# Binding the helical surface of SUS1

A lone tryptophan sits amid the binding site on SUS1, a transcription and mRNA export factor from Meyerozyma guilliermondii. Around it, several helices present nonpolar side chains bordered by charged ones. A 74-residue minibinder lays its long first helix across this surface.

Target sequence: MSQDELDQIRAKIQDHLISSGNYELINKQLKLKLYENGWYDKVGQLATTELQQEDNKNLTFERLYAMVKPQAESMVPDEVRQEIMTRIREYLEDVIQ

Starting binder: MLSEEEIEEIPMALKEKIILNLLFKVLSLVALRSGGEHLTPEQLEELERMIEEGEEPSEEVEEMIRELFRRRRQ

Folding the sequences together gives this model.
């Protein structure tokens, strides 16, 4: 299967997740788990600290995003990553079958 | 029919997109609080609500955040 066909299938699955309300549910559950694990506080503090550095007073938003992204991604617990994967896989199994 | 590898790639891509959208929202709130000192409490609360609304950031929110960030340097 070509990459273009995969991209179209992914987009359709995302649209179906959104229209069914499951995308919203997955996002809400992820938000809650990340809040409980302190991810929001850690990422917010990391970004605030970077903005307070004298060398970073001319930082663009895009540069800040790029600076924070790798650390923020690494701070997501594996447990949370696997739970999201599991919920999406379960949905795909229901839709495909 | 999707192969096993193709079935695996779809949830990985969607998971990544969800995480990155949340990162954008967190950084937008930081930017708003650092660049929004001219705003009334009512204006700040409205902008925070706009940033949090929905699962994906709108084009309007993205433009607003870039402008707020630009102004913080002046």
């Amino acid at each position: 299967m070509s990459q273009d066909e995969l991209d179209q299938i992914r987009a359709k699955i995302q649209d179906h997740l959104i229209s069914s309300g499951n995308y919203e549910l997955i996002n809400k559950q992820l938000k809650l788990k990340l809040y409980e694990n302190g991810w929001y506080d850690k990422v917010g503090q990391l970004a605030t600290t970077e903005l307070q550095q004298e060398d970073n007073k001319n930082l663009t938003f895009e540069r800040l995003y790029a600076m924070v992204k790798p650390q923020a991604e690494s701070m997501v617990p594996d447990e949370v990553r696997q739970e999201i994967m599991t919920r999406i896989r379960e949905y795909l199994e229901d839709v495909i079958q | 029919m999707l192969s096993e590898e193709e079935i695996e790639e779809i949830p990985m891509a969607l998971k990544e997109k969800i995480i990155l959208n949340l990162l954008f929202k967190v950084l937008s709130l930081v930017a708003l609080r650092s660049g929004g000192e001219h705003l009334t409490p009512e204006q700040l609360e409205e902008l925070e609500r706009m940033i949090e609304e929905g699962e994906e950031p709108s084009e309007e929110v993205e433009e607003m955040i870039r402008e707020l960030f630009r102004r913080r340097r002046q």

All structures and outcomes here are computer predictions, with binding judged by how a model rates the interface and never measured. Each candidate is made from the best design so far, called the baseline, and compared with it. Mutations and numbered positions refer to the binder, while names such as Trp39 refer to the target.

## The edge near Arg89 and Leu92

Candidate 1 is E8I+M12L+S28G. The glutamate at position 8 forms a salt bridge with Arg89, the methionine rests on Met85, and the serine grazes Phe61. The modelled interface holds level, and the baseline stays. Leucine keeps the Met85 contact while the salt bridge disappears, suggesting that this ion pair is dispensable.

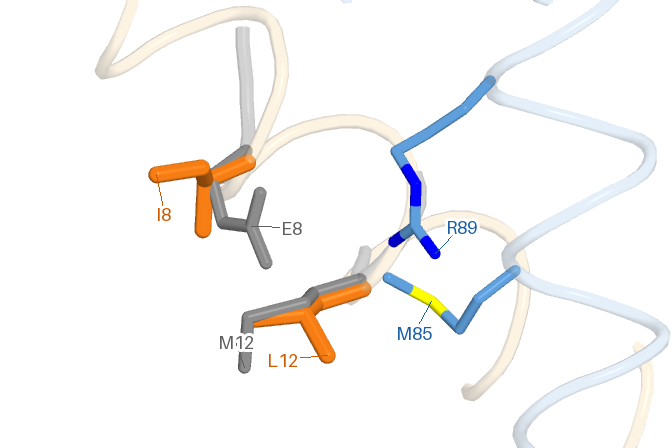
E8I+M12L near Met85 and Arg89, with old side chains gray, new ones orange and target residues blue. Throughout, dashed lines are the polar contacts of just the one model drawn; the description keeps to bonds found in a majority of the models.

Candidate 2, M1I+I7M+E56L, changes two residues with marginal contacts and a loop glutamate that hydrogen-bonds to Gln14 and Tyr23. It is less likely to bind, by the model. The new methionine reaches Leu92, but leucine cannot make the loop's hydrogen bonds, a plausible cost.

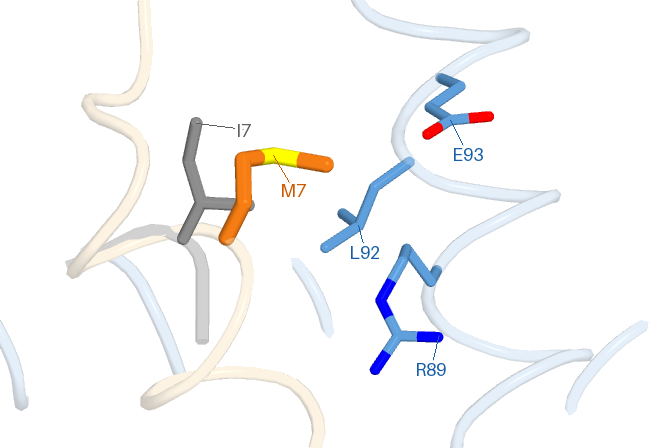
I7M beside Arg89, Leu92 and Glu93.

## Along the long helix

Candidate 3 is L14E+F24I+V30W+R72T. The leucine lies against Gln14 and Ile88, the phenylalanine against Phe61 and Tyr65, and the valine against Gly44 and Ala47; the arginine bonds to the Lys57 backbone. The modelled interface deteriorates sharply. The binder cannot be placed reliably, so explanations are tentative: a charge near Ile88 or a bulky ring against Gly44 may be hard to accommodate.

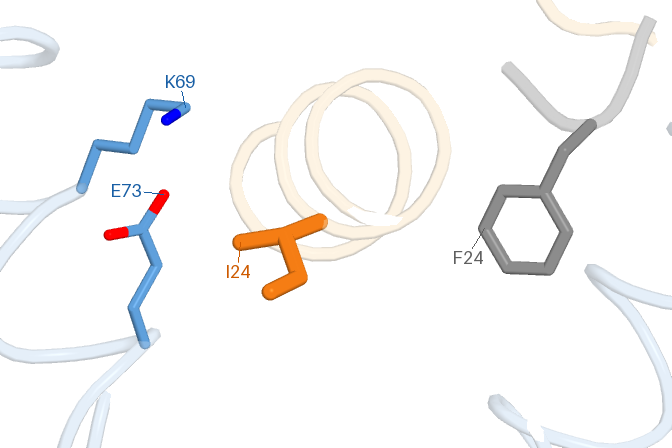
F24I with Lys69 and Glu73, the old binder superposed on the new pose.

Candidate 4 is K15L+L23I. The lysine touches Ile84, Met85 and the similarly charged Arg81, while the leucine meets Tyr65, Lys69 and Ala72. The pair is predicted to boost binding and enters the baseline. Leucine at 15 keeps the same neighbors without the repulsion, and isoleucine at 23 reaches Trp39. Charge relief is an attractive explanation, though neither mutation is tested alone.

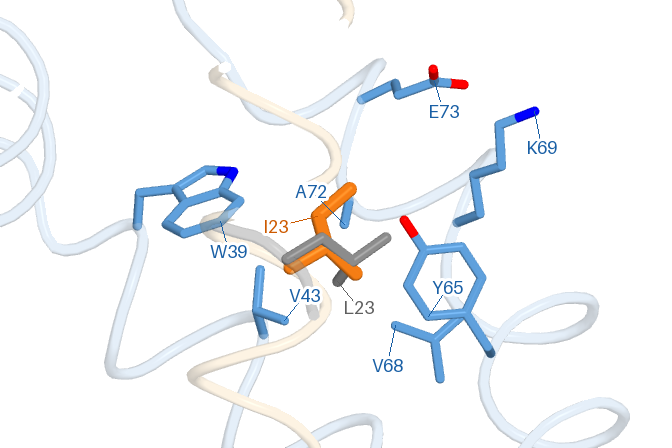
L23I among Trp39, Val43, Tyr65, Val68, Lys69, Ala72 and Glu73.

Candidate 5 is I10M+E16R+K17E+E56S. Position 10 contacts Leu6, Ile13 and Leu92, 16 sits near the like-charged Glu73, 17 touches Gln14, and 56 bonds to Gln14 and Tyr23. The result is inferior by the score. Arginine gains a salt bridge to Glu73, but methionine trades Leu6 and Leu92 for Ile9. As in candidate 2, the loop's hydrogen bonds vanish, which may outweigh the gain.

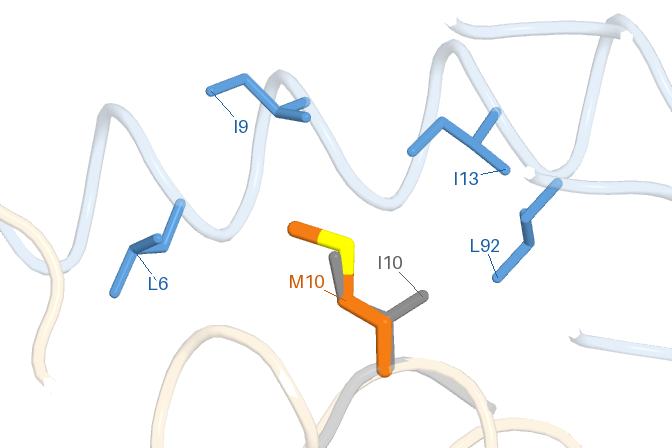
I10M with Leu6, Ile9, Ile13 and Leu92.

Candidate 6 is I18R+L20K+S34R+G35Y. The isoleucine rests on Tyr23, Asn27 and Leu30, and the leucine on Lys69, with a backbone hydrogen bond to Tyr65; the serine and glycine offer little contact. The modelled interface improves slightly, making this the baseline. Arginine at 18 hydrogen-bonds to Tyr23 and Asn27, and positions 34 and 35 now cover Leu51. These gains may offset placing a lysine beside Lys69.

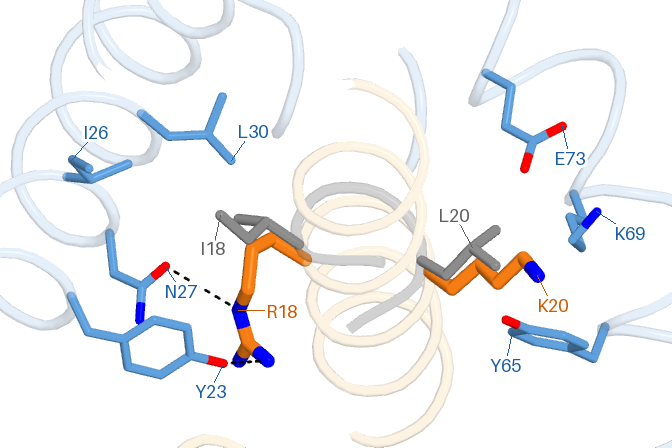
I18R+L20K with Tyr23, Ile26, Asn27, Leu30, Tyr65, Lys69 and Glu73.

Candidate 7, K20Y+I23L+K25S+I65L, replaces lysines near Lys69 and Lys31 and isoleucines against Trp39 and Phe61. It is predicted to diminish binding. Both leucines keep their predecessors' partners, and the like-charge pairings disappear, so the contacts do not readily explain the decline.

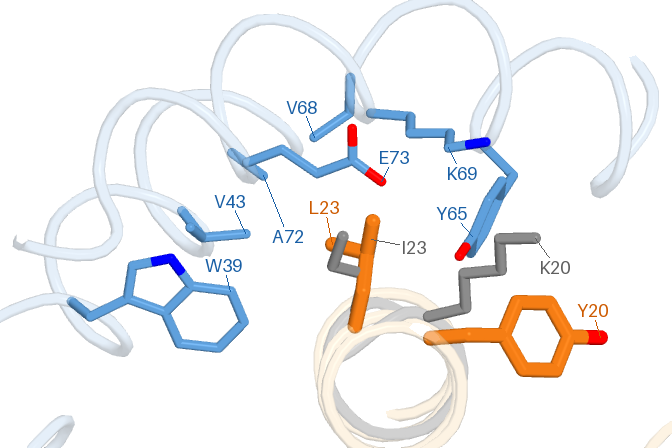
I23L+K20Y with target residues including Trp39, Tyr65, Lys69 and Ala72.

## The Phe61 and Met85 patches

Candidate 8 is P11I+F24L+S28G+F69L. The proline contacts Met85, Ile88 and Leu92, positions 24 and 28 adjoin Phe61, and the phenylalanine at 69, on the third helix, spans Leu51, Leu59, Thr60 and Phe61. By the model, binding becomes less likely. Isoleucine adds Arg89, but leucine at 69 loses Leu51 and Leu59, perhaps leaving that patch poorly covered.

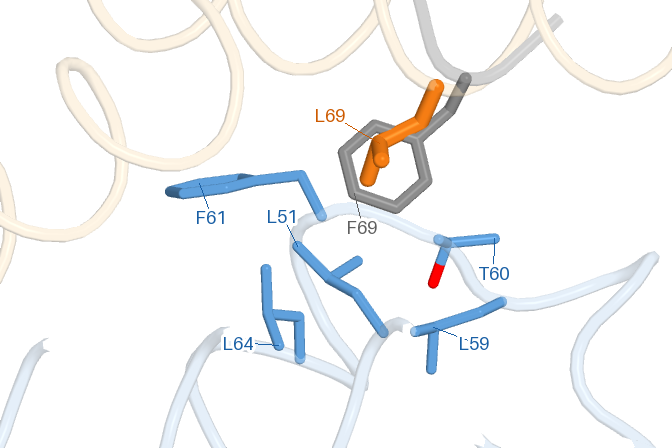
F69L against Leu51, Leu59, Thr60, Phe61 and Leu64.

Candidate 9, M12E+I65L, alters side chains lying on Met85 and Phe61. Predicted binding is essentially unchanged, and neither mutation is kept. Both contacts persist, possibly because glutamate's methylene groups can stand in for part of methionine, and leucine for isoleucine.

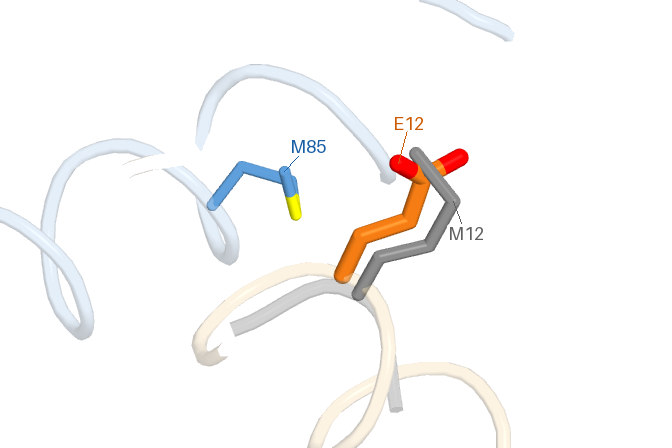
M12E next to Met85.

Candidate 10 is S28W+R72Q. The serine skims Phe61, and the arginine now bonds to the backbone of Asn56 and Leu59. The score is comparable, so the baseline stands. Tryptophan settles against Phe61 while glutamine loses touch with the target; the effects may cancel, or both may be small.

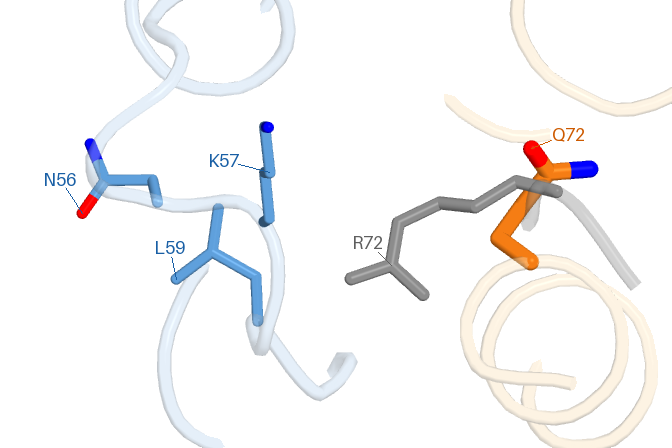
R72Q near Asn56, Lys57 and Leu59.

## Around Tyr23 and Asn27

Candidate 11 is L15I+R18I+S28F+M50I. The leucine contacts Leu30, Arg81, Ile84 and Met85, and the arginine bonds to Tyr23 and Asn27; the serine only brushes Phe61, and the methionine has no lasting target partner. The modelled interface deteriorates. Position 15 exchanges Leu30 and Arg81 for Ile88, and position 18 loses its hydrogen bonds. Either could contribute.

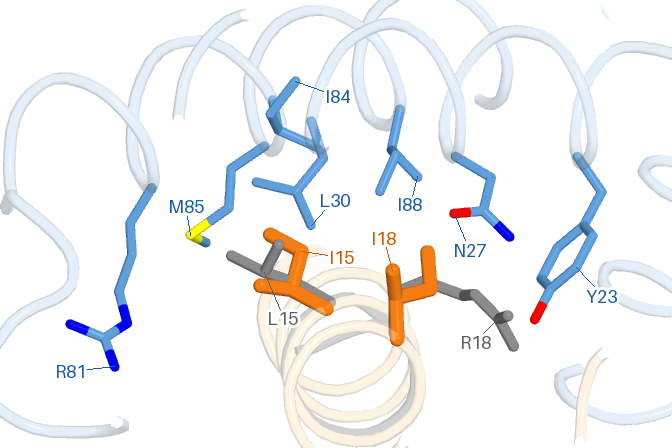
L15I+R18I with Tyr23, Asn27, Leu30, Arg81, Ile84, Met85 and Ile88.

Candidate 12, R18I+S28F, changes just that arginine and serine. It too is inferior by the score, so a decline does not require the mutations at 15 and 50. Isoleucine meets Tyr23 and Leu30, while phenylalanine hardly engages Phe61. The cause could be the lost hydrogen bonds or a poorly accommodated ring.

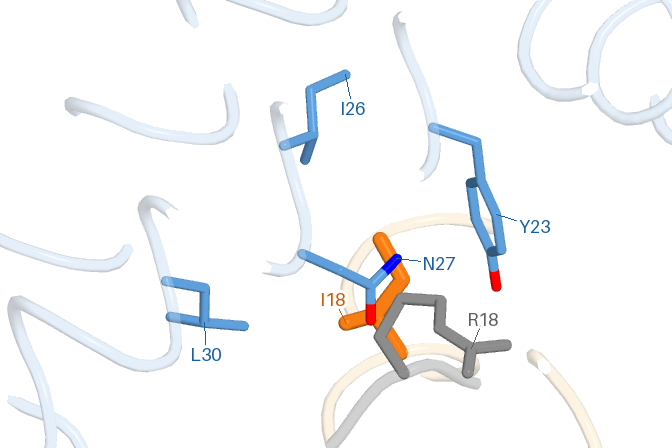
R18I beside Tyr23, Ile26, Asn27 and Leu30.

## Across the site, from Ile88 to Phe61

Candidate 13 is P11I+I23A+V30E. The proline sits by Ile88, the isoleucine by Trp39 and Tyr65, and the valine over Gly44 and Ala47. It is about as likely to bind, by the model, and is not adopted. The binder shifts, however, bringing alanine to Phe61 and glutamate to Leu51. This tie therefore says little about what the original pose tolerates.

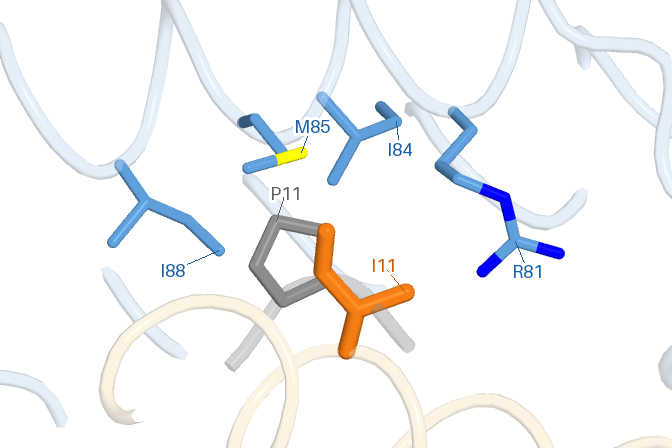
P11I with Arg81, Ile84, Met85 and Ile88, the old binder superposed on the new pose.

Candidate 14, L14Q+K17L, replaces a leucine touching Gln14 and Ile88 and a lysine at the fringe of Gln14. The modelled interface is on a par with the baseline, which stays. The new glutamine hydrogen-bonds to Gln14 and touches Leu17, perhaps compensating for lost nonpolar contact.

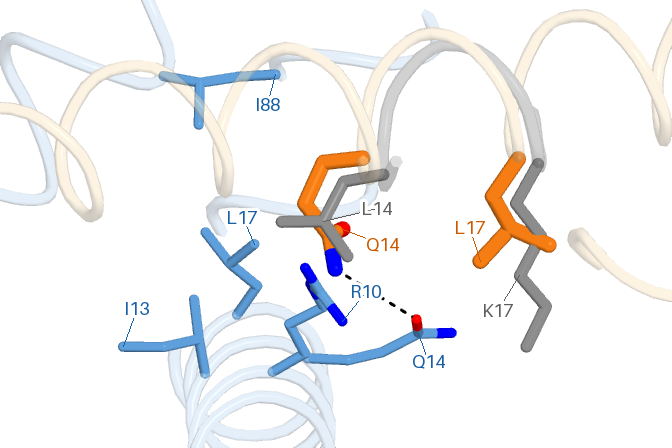
L14Q+K17L among Arg10, Ile13, Gln14, Leu17 and Ile88.

Candidate 15, E8I+F24I+S28D+F69L, changes the salt-bridge partner of Arg89 and three residues around Phe61. Predicted binding scarcely moves, and nothing is carried forward. The bridge goes, position 24 meets Tyr65, and position 69 retains only Phe61. The ring at 69 thus seems replaceable in some combinations, a caution against blaming it alone for candidate 8.

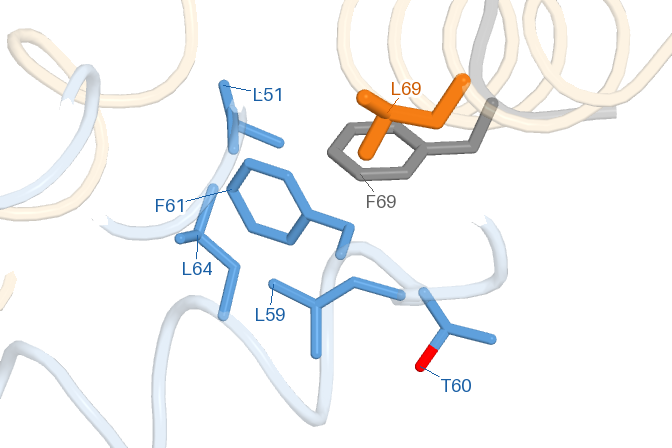
F69L with Leu51, Leu59, Thr60, Phe61 and Leu64.

Candidate 16 is P11V+R18I+K20L. The proline contacts Met85, Ile88 and Leu92, the arginine bonds to Tyr23 and Asn27, and the lysine neighbors Lys69. It is superior by the score and becomes the baseline. Valine meets Met85, Ile88 and Arg89, while positions 18 and 20 regain their starting residues, with isoleucine reaching Leu30. Removing the repulsion at Lys69 may help, as may valine's backbone NH, which proline lacks. R18I now appears in both gains and losses, so its own effect is unresolved.

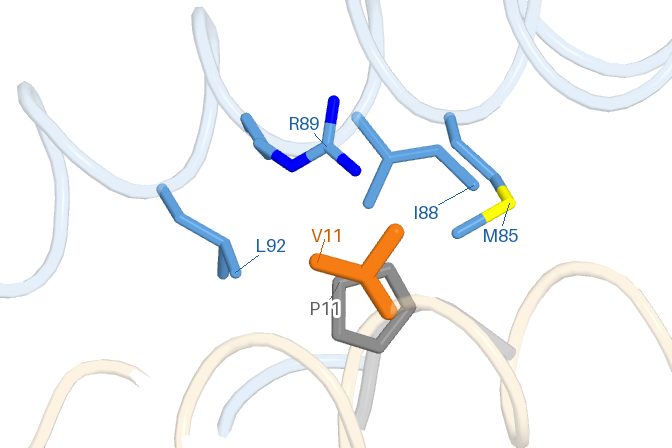
P11V beside Met85, Ile88, Arg89 and Leu92.

Candidate 17 is L22Y+I65L. The leucine nestles against Leu30, Lys31 and Trp39, and the isoleucine against Phe61. The model finds no clear difference, and the baseline holds. Tyrosine adds Leu34, Tyr40 and a hydrogen bond to the Asn27 backbone. The cost of stripping water from its hydroxyl may cancel those gains.

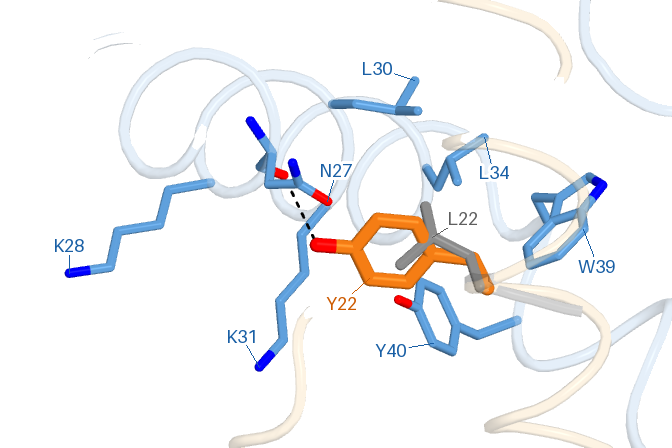
L22Y among Asn27, Lys28, Leu30, Lys31, Leu34, Trp39 and Tyr40.

Candidate 18 is V11I+K17I+F24L. The valine lies by Ile88, the lysine by Gln14, and the phenylalanine by Phe61 and Tyr65. It is equivalent by the score and is not kept. Position 11 adds Leu92, 17 moves to Arg10, and leucine at 24 keeps both aromatic partners, suggesting that similar nonpolar side chains can serve at 11 and 24.

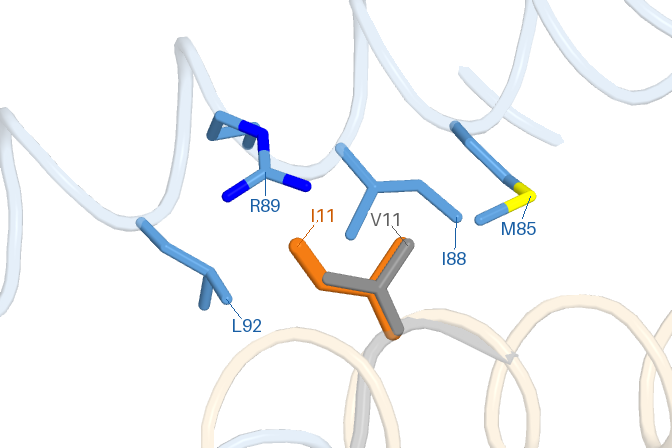
V11I with Met85, Ile88, Arg89 and Leu92.

## The whole interface

The best design overall is candidate 16, which differs from the start by P11V+K15L+L23I+S34R+G35Y. It is far more likely to bind than the start, by the model, and its interface is predicted with confidence.

Final binder: MLSEEEIEEIVMALLEKIILNLIFKVLSLVALRRYGEHLTPEQLEELERMIEEGEEPSEEVEEMIRELFRRRRQ

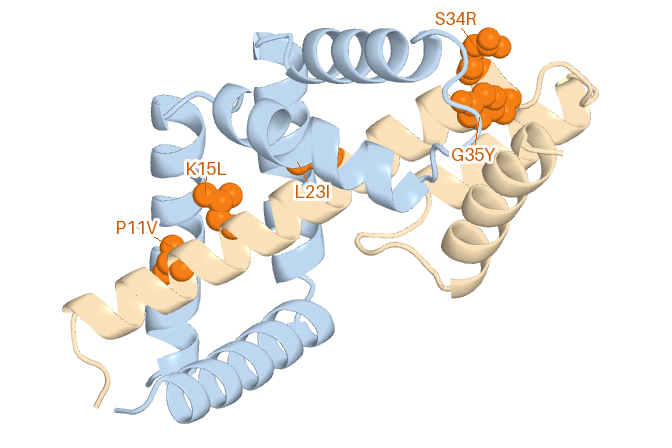
The final complex, with the target pale blue, the binder pale orange and side chains that differ from the start as orange spheres.

The predictions favor a long helix with a continuous nonpolar face. Aliphatic residues at 11 and 15 cover the Met85 region, those at 22, 23 and 26 surround Trp39, and hydrophobic residues at 24 and 27 meet Phe61 and Tyr65. Positions 65 and 69 add nonpolar cover on Phe61. The best design also has large side chains at 34 and 35 over Leu51, and a glutamate at 56 bonding to Gln14 and Tyr23.

Because mutations come in groups, the cautions are inferences. The predictions lean against lysine facing Arg81 or Lys69, against giving up the loop's hydrogen bonds, and most strongly against the combination that includes a charge at 14 and tryptophan at 30. Extra contacts alone do not ensure better predicted binding; the favored designs pair nonpolar coverage with relief of charge repulsion.